Scientist: How does a small protein cover a hydrophobic patch ringed by lysines and arginines? That is the problem posed by this mostly helical site on a DUF1788 domain-containing protein from Deinococcus.

The target is: MSLESRLSALPDVLSHPKLLTGRGYGNEVNFHIFDYPPEREPDVAVALPKVVASVEAQGVRVVVLDLYQILLGMLEKRGYLEKTLELEAKRGAEALRSALRPLLAPDKVAEAVVAAAQEGGAGLLLLTGVGAAYPLLRSHSLLNNLQERLDNTPLVMFFPGQYNGQELRLFGLLKDDNYYRAFRLLPETGAAL

The starting minibinder is: MKNLRGYNKEQRRALVIAALRALEDDEDHIDGLTDDGVEATHEFLADAYEDGDPDIVAAIEAQ

Backbone model:
Amino acid sequence: MSLESRLSALPDVLSHPKLLTGRGYGNEVNFHIFDYPPEREPDVAVALPKVVASVEAQGVRVVVLDLYQILLGMLEKRGYLEKTLELEAKRGAEALRSALRPLLAPDKVAEAVVAAAQEGGAGLLLLTGVGAAYPLLRSHSLLNNLQERLDNTPLVMFFPGQYNGQELRLFGLLKDDNYYRAFRLLPETGAAL
Amino acid sequence: MKNLRGYNKEQRRALVIAALRALEDDEDHIDGLTDDGVEATHEFLADAYEDGDPDIVAAIEAQ
Repeated sequence: MSLESRLSALPDVLSHPKLLTGRGYGNEVNFHIFDYPPEREPDVAVALPKVVASVEAQGVRVVVLDLYQILLGMLEKRGYLEKTLELEAKRGAEALRSALRPLLAPDKVAEAVVAAAQEGGAGLLLLTGVGAAYPLLRSHSLLNNLQERLDNTPLVMFFPGQYNGQELRLFGLLKDDNYYRAFRLLPETGAAL
Repeated sequence: MKNLRGYNKEQRRALVIAALRALEDDEDHIDGLTDDGVEATHEFLADAYEDGDPDIVAAIEAQ
């Protein structure tokens, strides 16, 4: 399927009772990955509000969380934003990104995601901003921590790269790591493994 | 309360590595720390420690 066709199919798939209730998944988590070519990020961003509106019109409460905004909020809450600017000026962006990692541990990010989803009353949780959050947050680490914390809320991660049901490859180039517990959502026809 | 700002270069590196492990950071990140990365991380840890950040205080006090 083309990206356009896949995006057009999303409202029906995300409104479907099987996905929304998790019935028939047994012991599996209700996690899904919608992968797409990284250069198509603007097309996904433009389509997403329409997808959300269509799903909400079916009576589903959708919460959309931009992971980069989650990370910024964690830093702001703890009072570190000014110090990040000072440190970037002093030691450069690479050293800053290294220094931020202790403040943005994957379990803390997962807790922030769960809290935001609960505050919004999520019947469906959509995660965006994966590319912008790199390298401060790796997708497999977040998913591992979420599977321990998030109840049966259906989750879709919008992933600018490739997911073959086993391996996450950010931007098609950067091996993130294996994550076996998600369903690949509406894969492209002829996509490579 | 520990005087992190008085640490020498080797003490700062040792503290950063130990604190990152206590905070369950990625071993690939820890192995890849440059000197500038160590110093930047130590400055953040020292600031957070002095401000009383509970996770950072716990990680540093475990040393």

Colleague: It has to fit the nonpolar surface while accommodating the positive rim. Every structure and effect here comes from computational prediction, with nothing measured. Each mutant is compared with the parent sequence, meaning the best design so far.

Scientist: Take F44M, in binder helix 3. Phe44 rests against the target's Tyr80, Thr84, Leu87, Ala99, Leu100 and Leu103.

Colleague: The mutant scores below the parent sequence and has no reliable bound arrangement. In this background, a flexible methionine may hold the patch less well than a rigid ring.

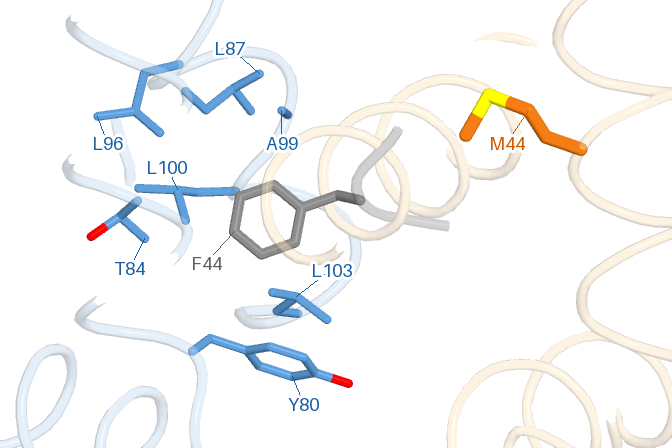
F44M overlaid on the parent pose near target Tyr80, Leu87 and Leu103, with the old side chain gray, the new one orange and target residues blue. The close-ups each come from a single predicted structure, whose polar contacts are dashed; only those that persist from model to model count as bonds in the text.

Scientist: What about D25Q? The binder's loop residue Asp25 lies against target Arg101 and forms a salt bridge with it.

Colleague: Predicted binding is about unchanged, so Asp25 stays. Gln25 touches target Arg101 and Pro102, and binder His29 gains a hydrogen bond to the target's Ser98 backbone. These may offset losing the salt bridge and binder Leu45's contact with Pro102.

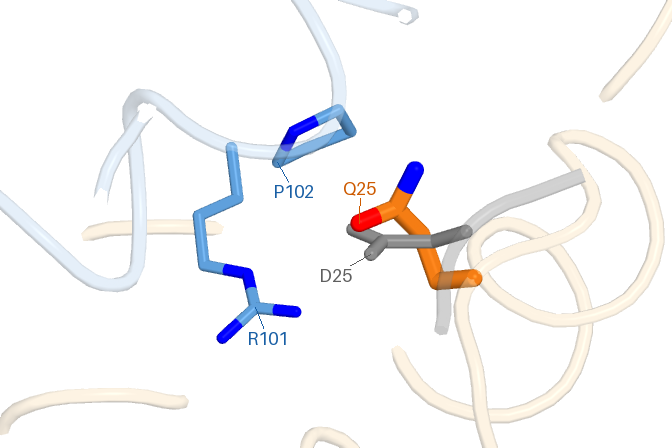
D25Q beside target Arg101 and Pro102.

Scientist: And D25T/D26N/E39H/D53N? The aspartates pair with target Arg101, Arg138 and Arg78 respectively, while Glu39 leans on target Arg91.

Colleague: That is predicted to weaken binding, and the binder's placement becomes uncertain. Removing so much negative charge opposite arginines is a plausible cause, though no single replacement can be blamed.

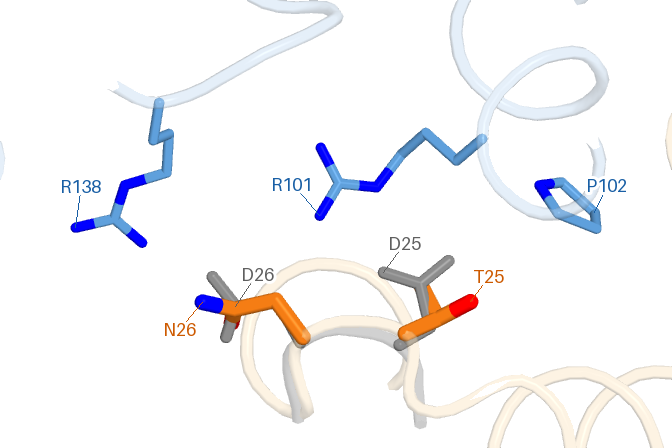
D26N and D25T overlaid on the parent pose near target Arg101, Pro102 and Arg138.

Scientist: How does D25Q/D36F/G37S/D53Y fare? Those aspartates bridge to target Arg101, Arg91 and Arg78, and Gly37 grazes target Ala95 and Ser98.

Colleague: It scores below the parent sequence, without a dependable pose. Lost charge pairs, added bulk or both could be responsible.

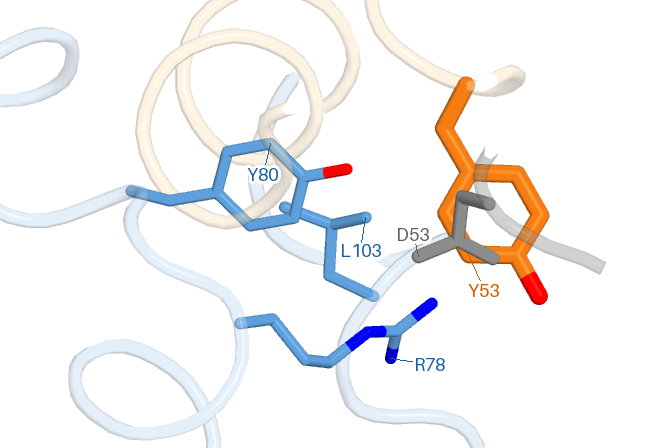
D53Y overlaid on the parent pose near target Arg78, Tyr80 and Leu103.

Scientist: A40Q changes a helix 3 alanine that sits against target Leu87 and Ala95. What happens?

Colleague: Binding is predicted to weaken, and no convincing complex emerges. The helices probably approach too closely here to admit glutamine.

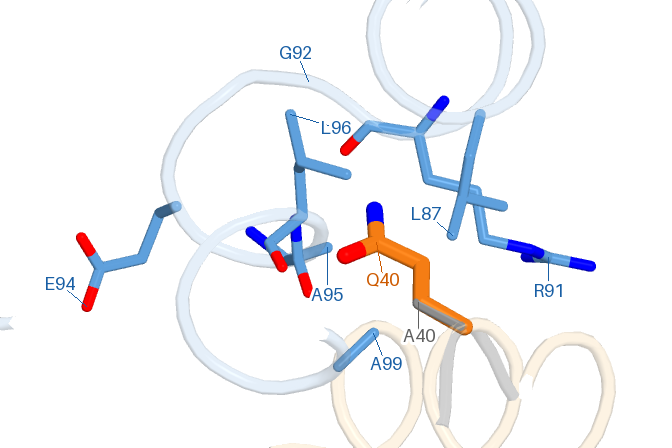
A40Q overlaid on the parent pose near target Leu87, Arg91 and Ala95.

Scientist: Consider E39D/I56E. Glu39 touches target Arg91, and Ile56, in binder helix 4, touches target Leu103.

Colleague: The pair scores below the parent sequence, with its docking unresolved. A carboxylate beside leucine may be costly, but the shorter side chain at 39 could also matter.

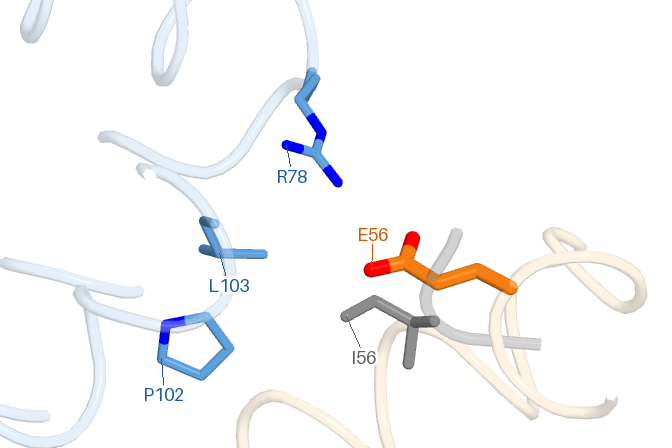
I56E overlaid on the parent pose near target Arg78, Pro102 and Leu103.

Scientist: What of D51N? Asp51, in helix 3, only brushes target Lys83.

Colleague: It is predicted to weaken binding and leaves no trustworthy pose. So marginal a contact does not explain the result.

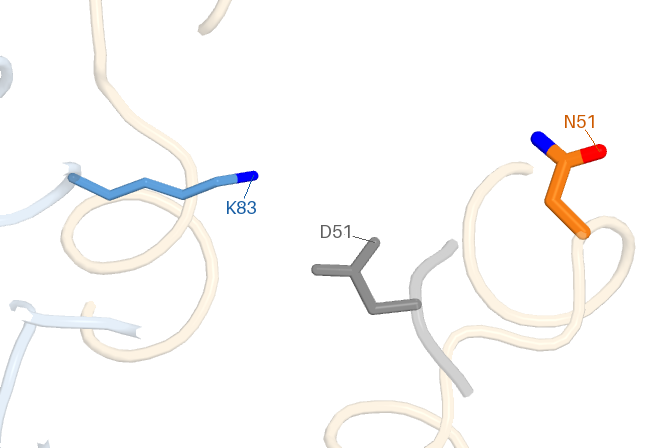
D51N overlaid on the parent pose near target Lys83.

Scientist: Then L20F/D26L/F44Y/D55L? Leu20 in helix 1 meets target Pro102, Phe44 covers the hydrophobic patch, and Asp26 and Asp55 pair with target Arg138 and Lys108.

Colleague: This mutant scores below the parent sequence and cannot be placed with confidence. It removes salt-bridging acids while enlarging packing residues, and either might hurt.

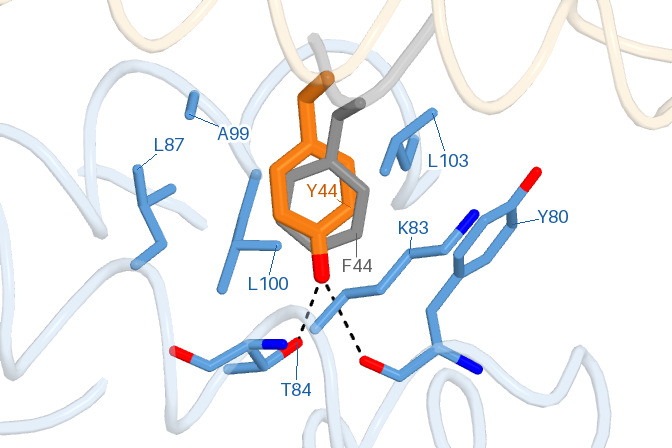
F44Y among target Tyr80, Lys83, Leu87 and Leu103.

Scientist: How about F44I alone? Phe44 still spans the patch from target Tyr80 to Leu103.

Colleague: It scores far above the parent sequence and is carried forward. Ile44 contacts a smaller area, target Leu87, Ala99 and Leu103. Binder Asp26 and Glu43 gain salt bridges to target Arg101 and Lys83, and the binder's Ala48 backbone hydrogen-bonds to target Tyr80. Binder His29 loses its hydrogen bond to Arg101, and binder Ala40 its contact with Leu87. Isoleucine, smaller than phenylalanine and stiffer than methionine, may let the helix seat better.

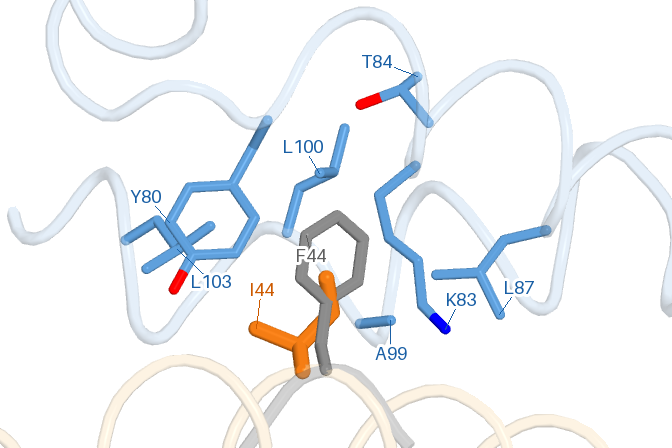
F44I among target Tyr80, Leu87, Ala99 and Leu103.

Scientist: With Ile44 in place, what does D25Q do? Asp25 still touches and pairs with target Arg101.

Colleague: Here it is predicted to weaken binding. Gln25 stays against Arg101 and hydrogen-bonds to its side chain and backbone, but apparently that cannot replace the charge pair. A replacement that is neutral in one background can be costly in another.

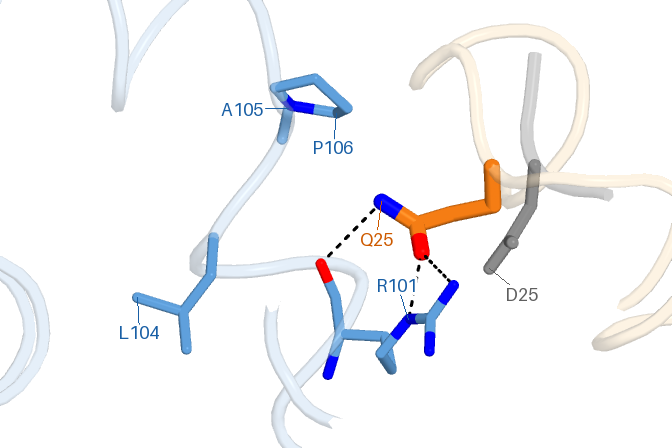
D25Q near target Arg101, Leu104 and Pro106.

Scientist: And L23Y/E39D/A40E/I44M? Binder Leu23, Glu39 and Ala40 touch target Pro102, Arg91 and Ala95 respectively, while Ile44 sits on the hydrophobic patch.

Colleague: That scores far below the parent sequence, with no credible binding geometry. Crowding at position 40 would agree with A40Q, but its share is not isolated.

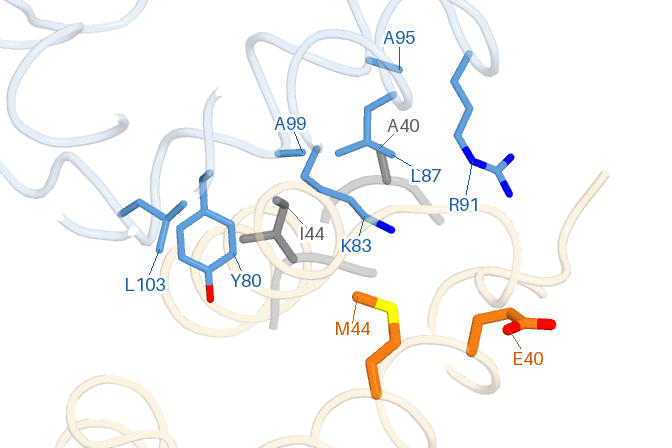
A40E and I44M overlaid on the parent pose near target Leu87, Ala95 and Leu103.

Scientist: What about D25E/I44M/A46V/D47F? Asp25 pairs with target Arg101, and Ile44 meets target Leu87, Ala99 and Leu103. Along helix 3, Ala46 has no lasting target contact, while Asp47 touches target Tyr80 and bridges to Lys83.

Colleague: Together they are predicted to strengthen binding, and this becomes the parent sequence. Glu25 keeps the salt bridge, Met44 keeps isoleucine's partners and adds Lys83, and Phe47 lies against Tyr80 and Lys83. Val46 finds no steady partner. Binder Ala48 trades its hydrogen bond with Tyr80 for packing, binder Asp53 hydrogen-bonds to that tyrosine, and binder Ile56 contacts Leu103. Broader nonpolar coverage may be the benefit. Methionine cannot take the credit alone, particularly given F44M.

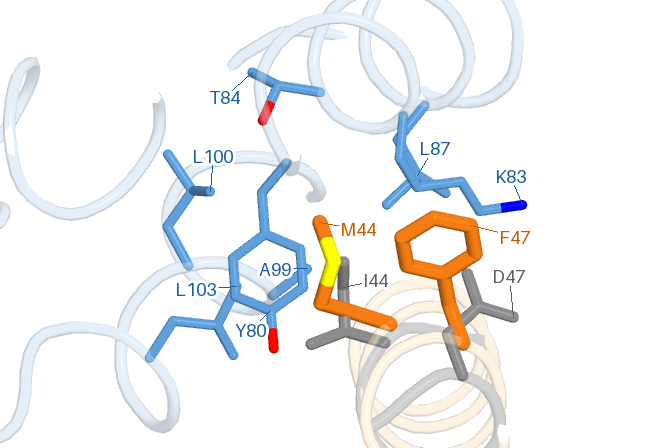
I44M and D47F near target Tyr80, Lys83, Leu87 and Leu103.

Scientist: Take T41I/E43K. Binder Thr41 now touches target Pro102, and Glu43 rests on target Leu87 while pairing with Lys83, Lys90 and Arg91.

Colleague: Binding is predicted to weaken sharply, and the pose is uncertain. Lysine would probably be repelled by that positive cluster, although Ile41 may contribute too.

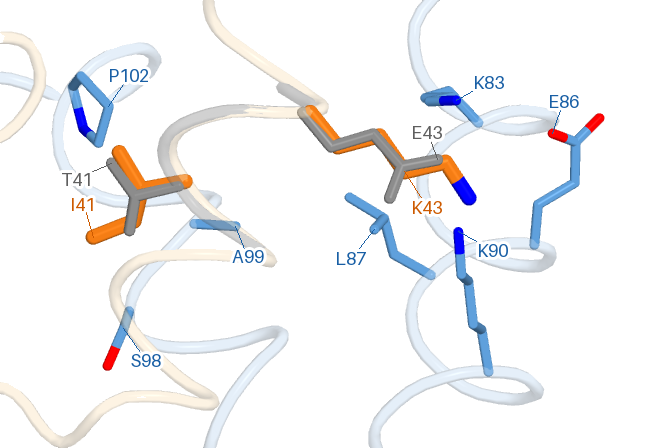
E43K and T41I overlaid on the parent pose near target Lys83, Lys90 and Pro102.

Scientist: How does H29Y/D36E/F47D/D55E compare? His29 in helix 2 touches target Ser98 and Arg101, Phe47 covers target Tyr80 and Lys83, and Asp36 and Asp55 pair with target Arg91 and Lys108.

Colleague: It scores far below the parent sequence. Both glutamates keep their salt bridges, and Tyr29 touches Arg101 and hydrogen-bonds to the Ser98 backbone. Asp47 retains only Lys83, while binder Met44 loses target Leu87 and binder Glu39 loses Arg91. Poorer hydrophobic packing is a possible cause, though the replacements are not separated.

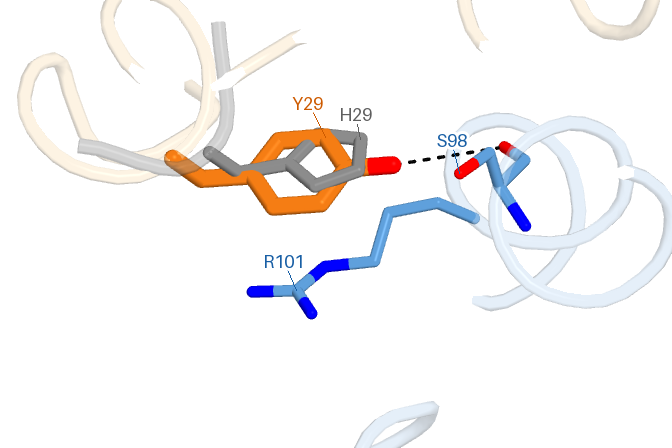
H29Y beside target Ser98 and Arg101.

Scientist: E43D shortens the binder acid that reaches target Lys83, Lys90, Arg91 and Leu87. Does that matter?

Colleague: The mutant scores about level with the parent sequence, which keeps Glu43. Asp43 holds only the Lys83 bridge and the Leu87 contact, suggesting that negative charge here matters more than each individual pairing.

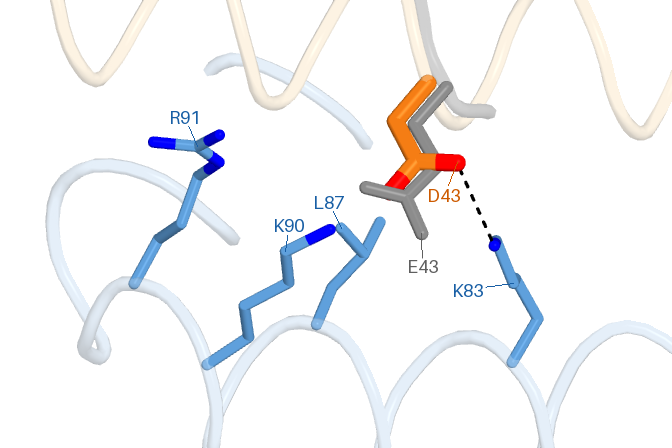
E43D near target Lys83, Leu87, Lys90 and Arg91.

Scientist: What does T41I do by itself, where Thr41 touches target Pro102?

Colleague: It is predicted to weaken binding greatly. Ile41 lies against target Ser98 and Ala99 instead, and binder Leu45 and Ile56 both lose Pro102. The extra bulk may wedge the surfaces apart. So the T41I/E43K result need not come from charge reversal.

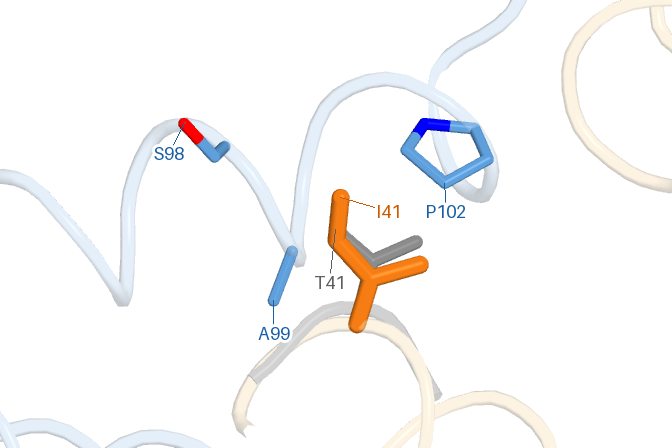
T41I beside target Ser98, Ala99 and Pro102.

Scientist: And D36E/D51Q, both in helix 3? Asp36 pairs with target Arg91, and Asp51 now just skims target Arg78.

Colleague: This scores above the parent sequence, and both replacements are kept. Glu36 preserves the salt bridge, Gln51 hydrogen-bonds to the Arg78 backbone, and binder Met44 gains target Tyr80, although binder Glu43 comes near the like-charged target Glu86. Glutamine may offer reach that asparagine lacks in D51N, but the background differs and Glu36 could contribute.

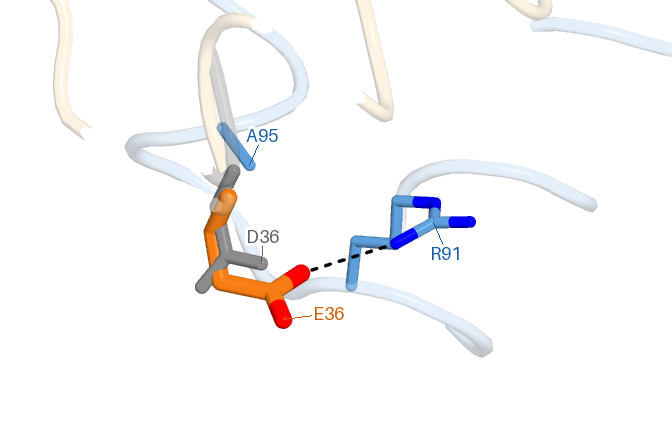
D36E near target Arg91 and Ala95.

Scientist: Which design comes out best overall?

Colleague: That one, which scores far above the start and has a confidently predicted interface. It carries D25E/D36E/F44M/A46V/D47F/D51Q.

Its sequence is: MKNLRGYNKEQRRALVIAALRALEEDEDHIDGLTDEGVEATHEMLVFAYEQGDPDIVAAIEAQ

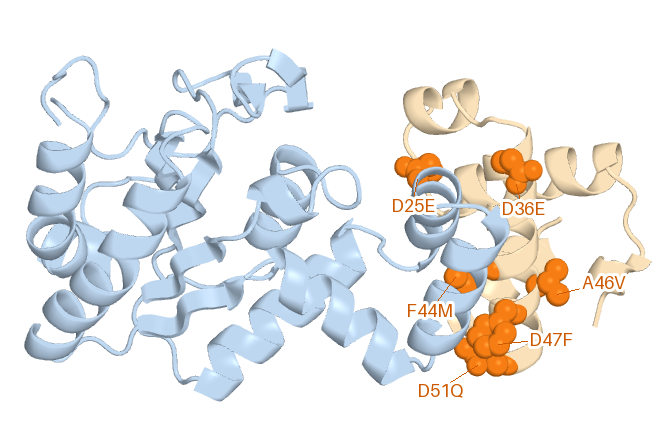
The final complex, with the target pale blue, the binder pale orange and side chains that differ from the start as orange spheres.

Scientist: So what does this target want from a binder?

Colleague: The predictions favor a hydrophobic center on helix 3. Position 44 covers target Leu87, Ala99 and Leu103, with isoleucine favored as a single replacement and methionine only in a combination that includes Phe47 against target Tyr80 and Lys83. Binder Leu20, Leu23, Leu45 and Ile56 gather around target Pro102. Small residues are preferred at Ala40 and Thr41, the latter hydrogen-bonding to the target's Ser98 backbone in the final model.

Around that center, they favor acids at binder positions 25, 26, 36, 43, 53 and 55, facing the target's arginines and lysines, and glutamine at 51 alongside Glu36. They disfavor enlarging 40 or 41, stripping several rim acids at once, and combinations that put charge in place of Phe47 or Ile56.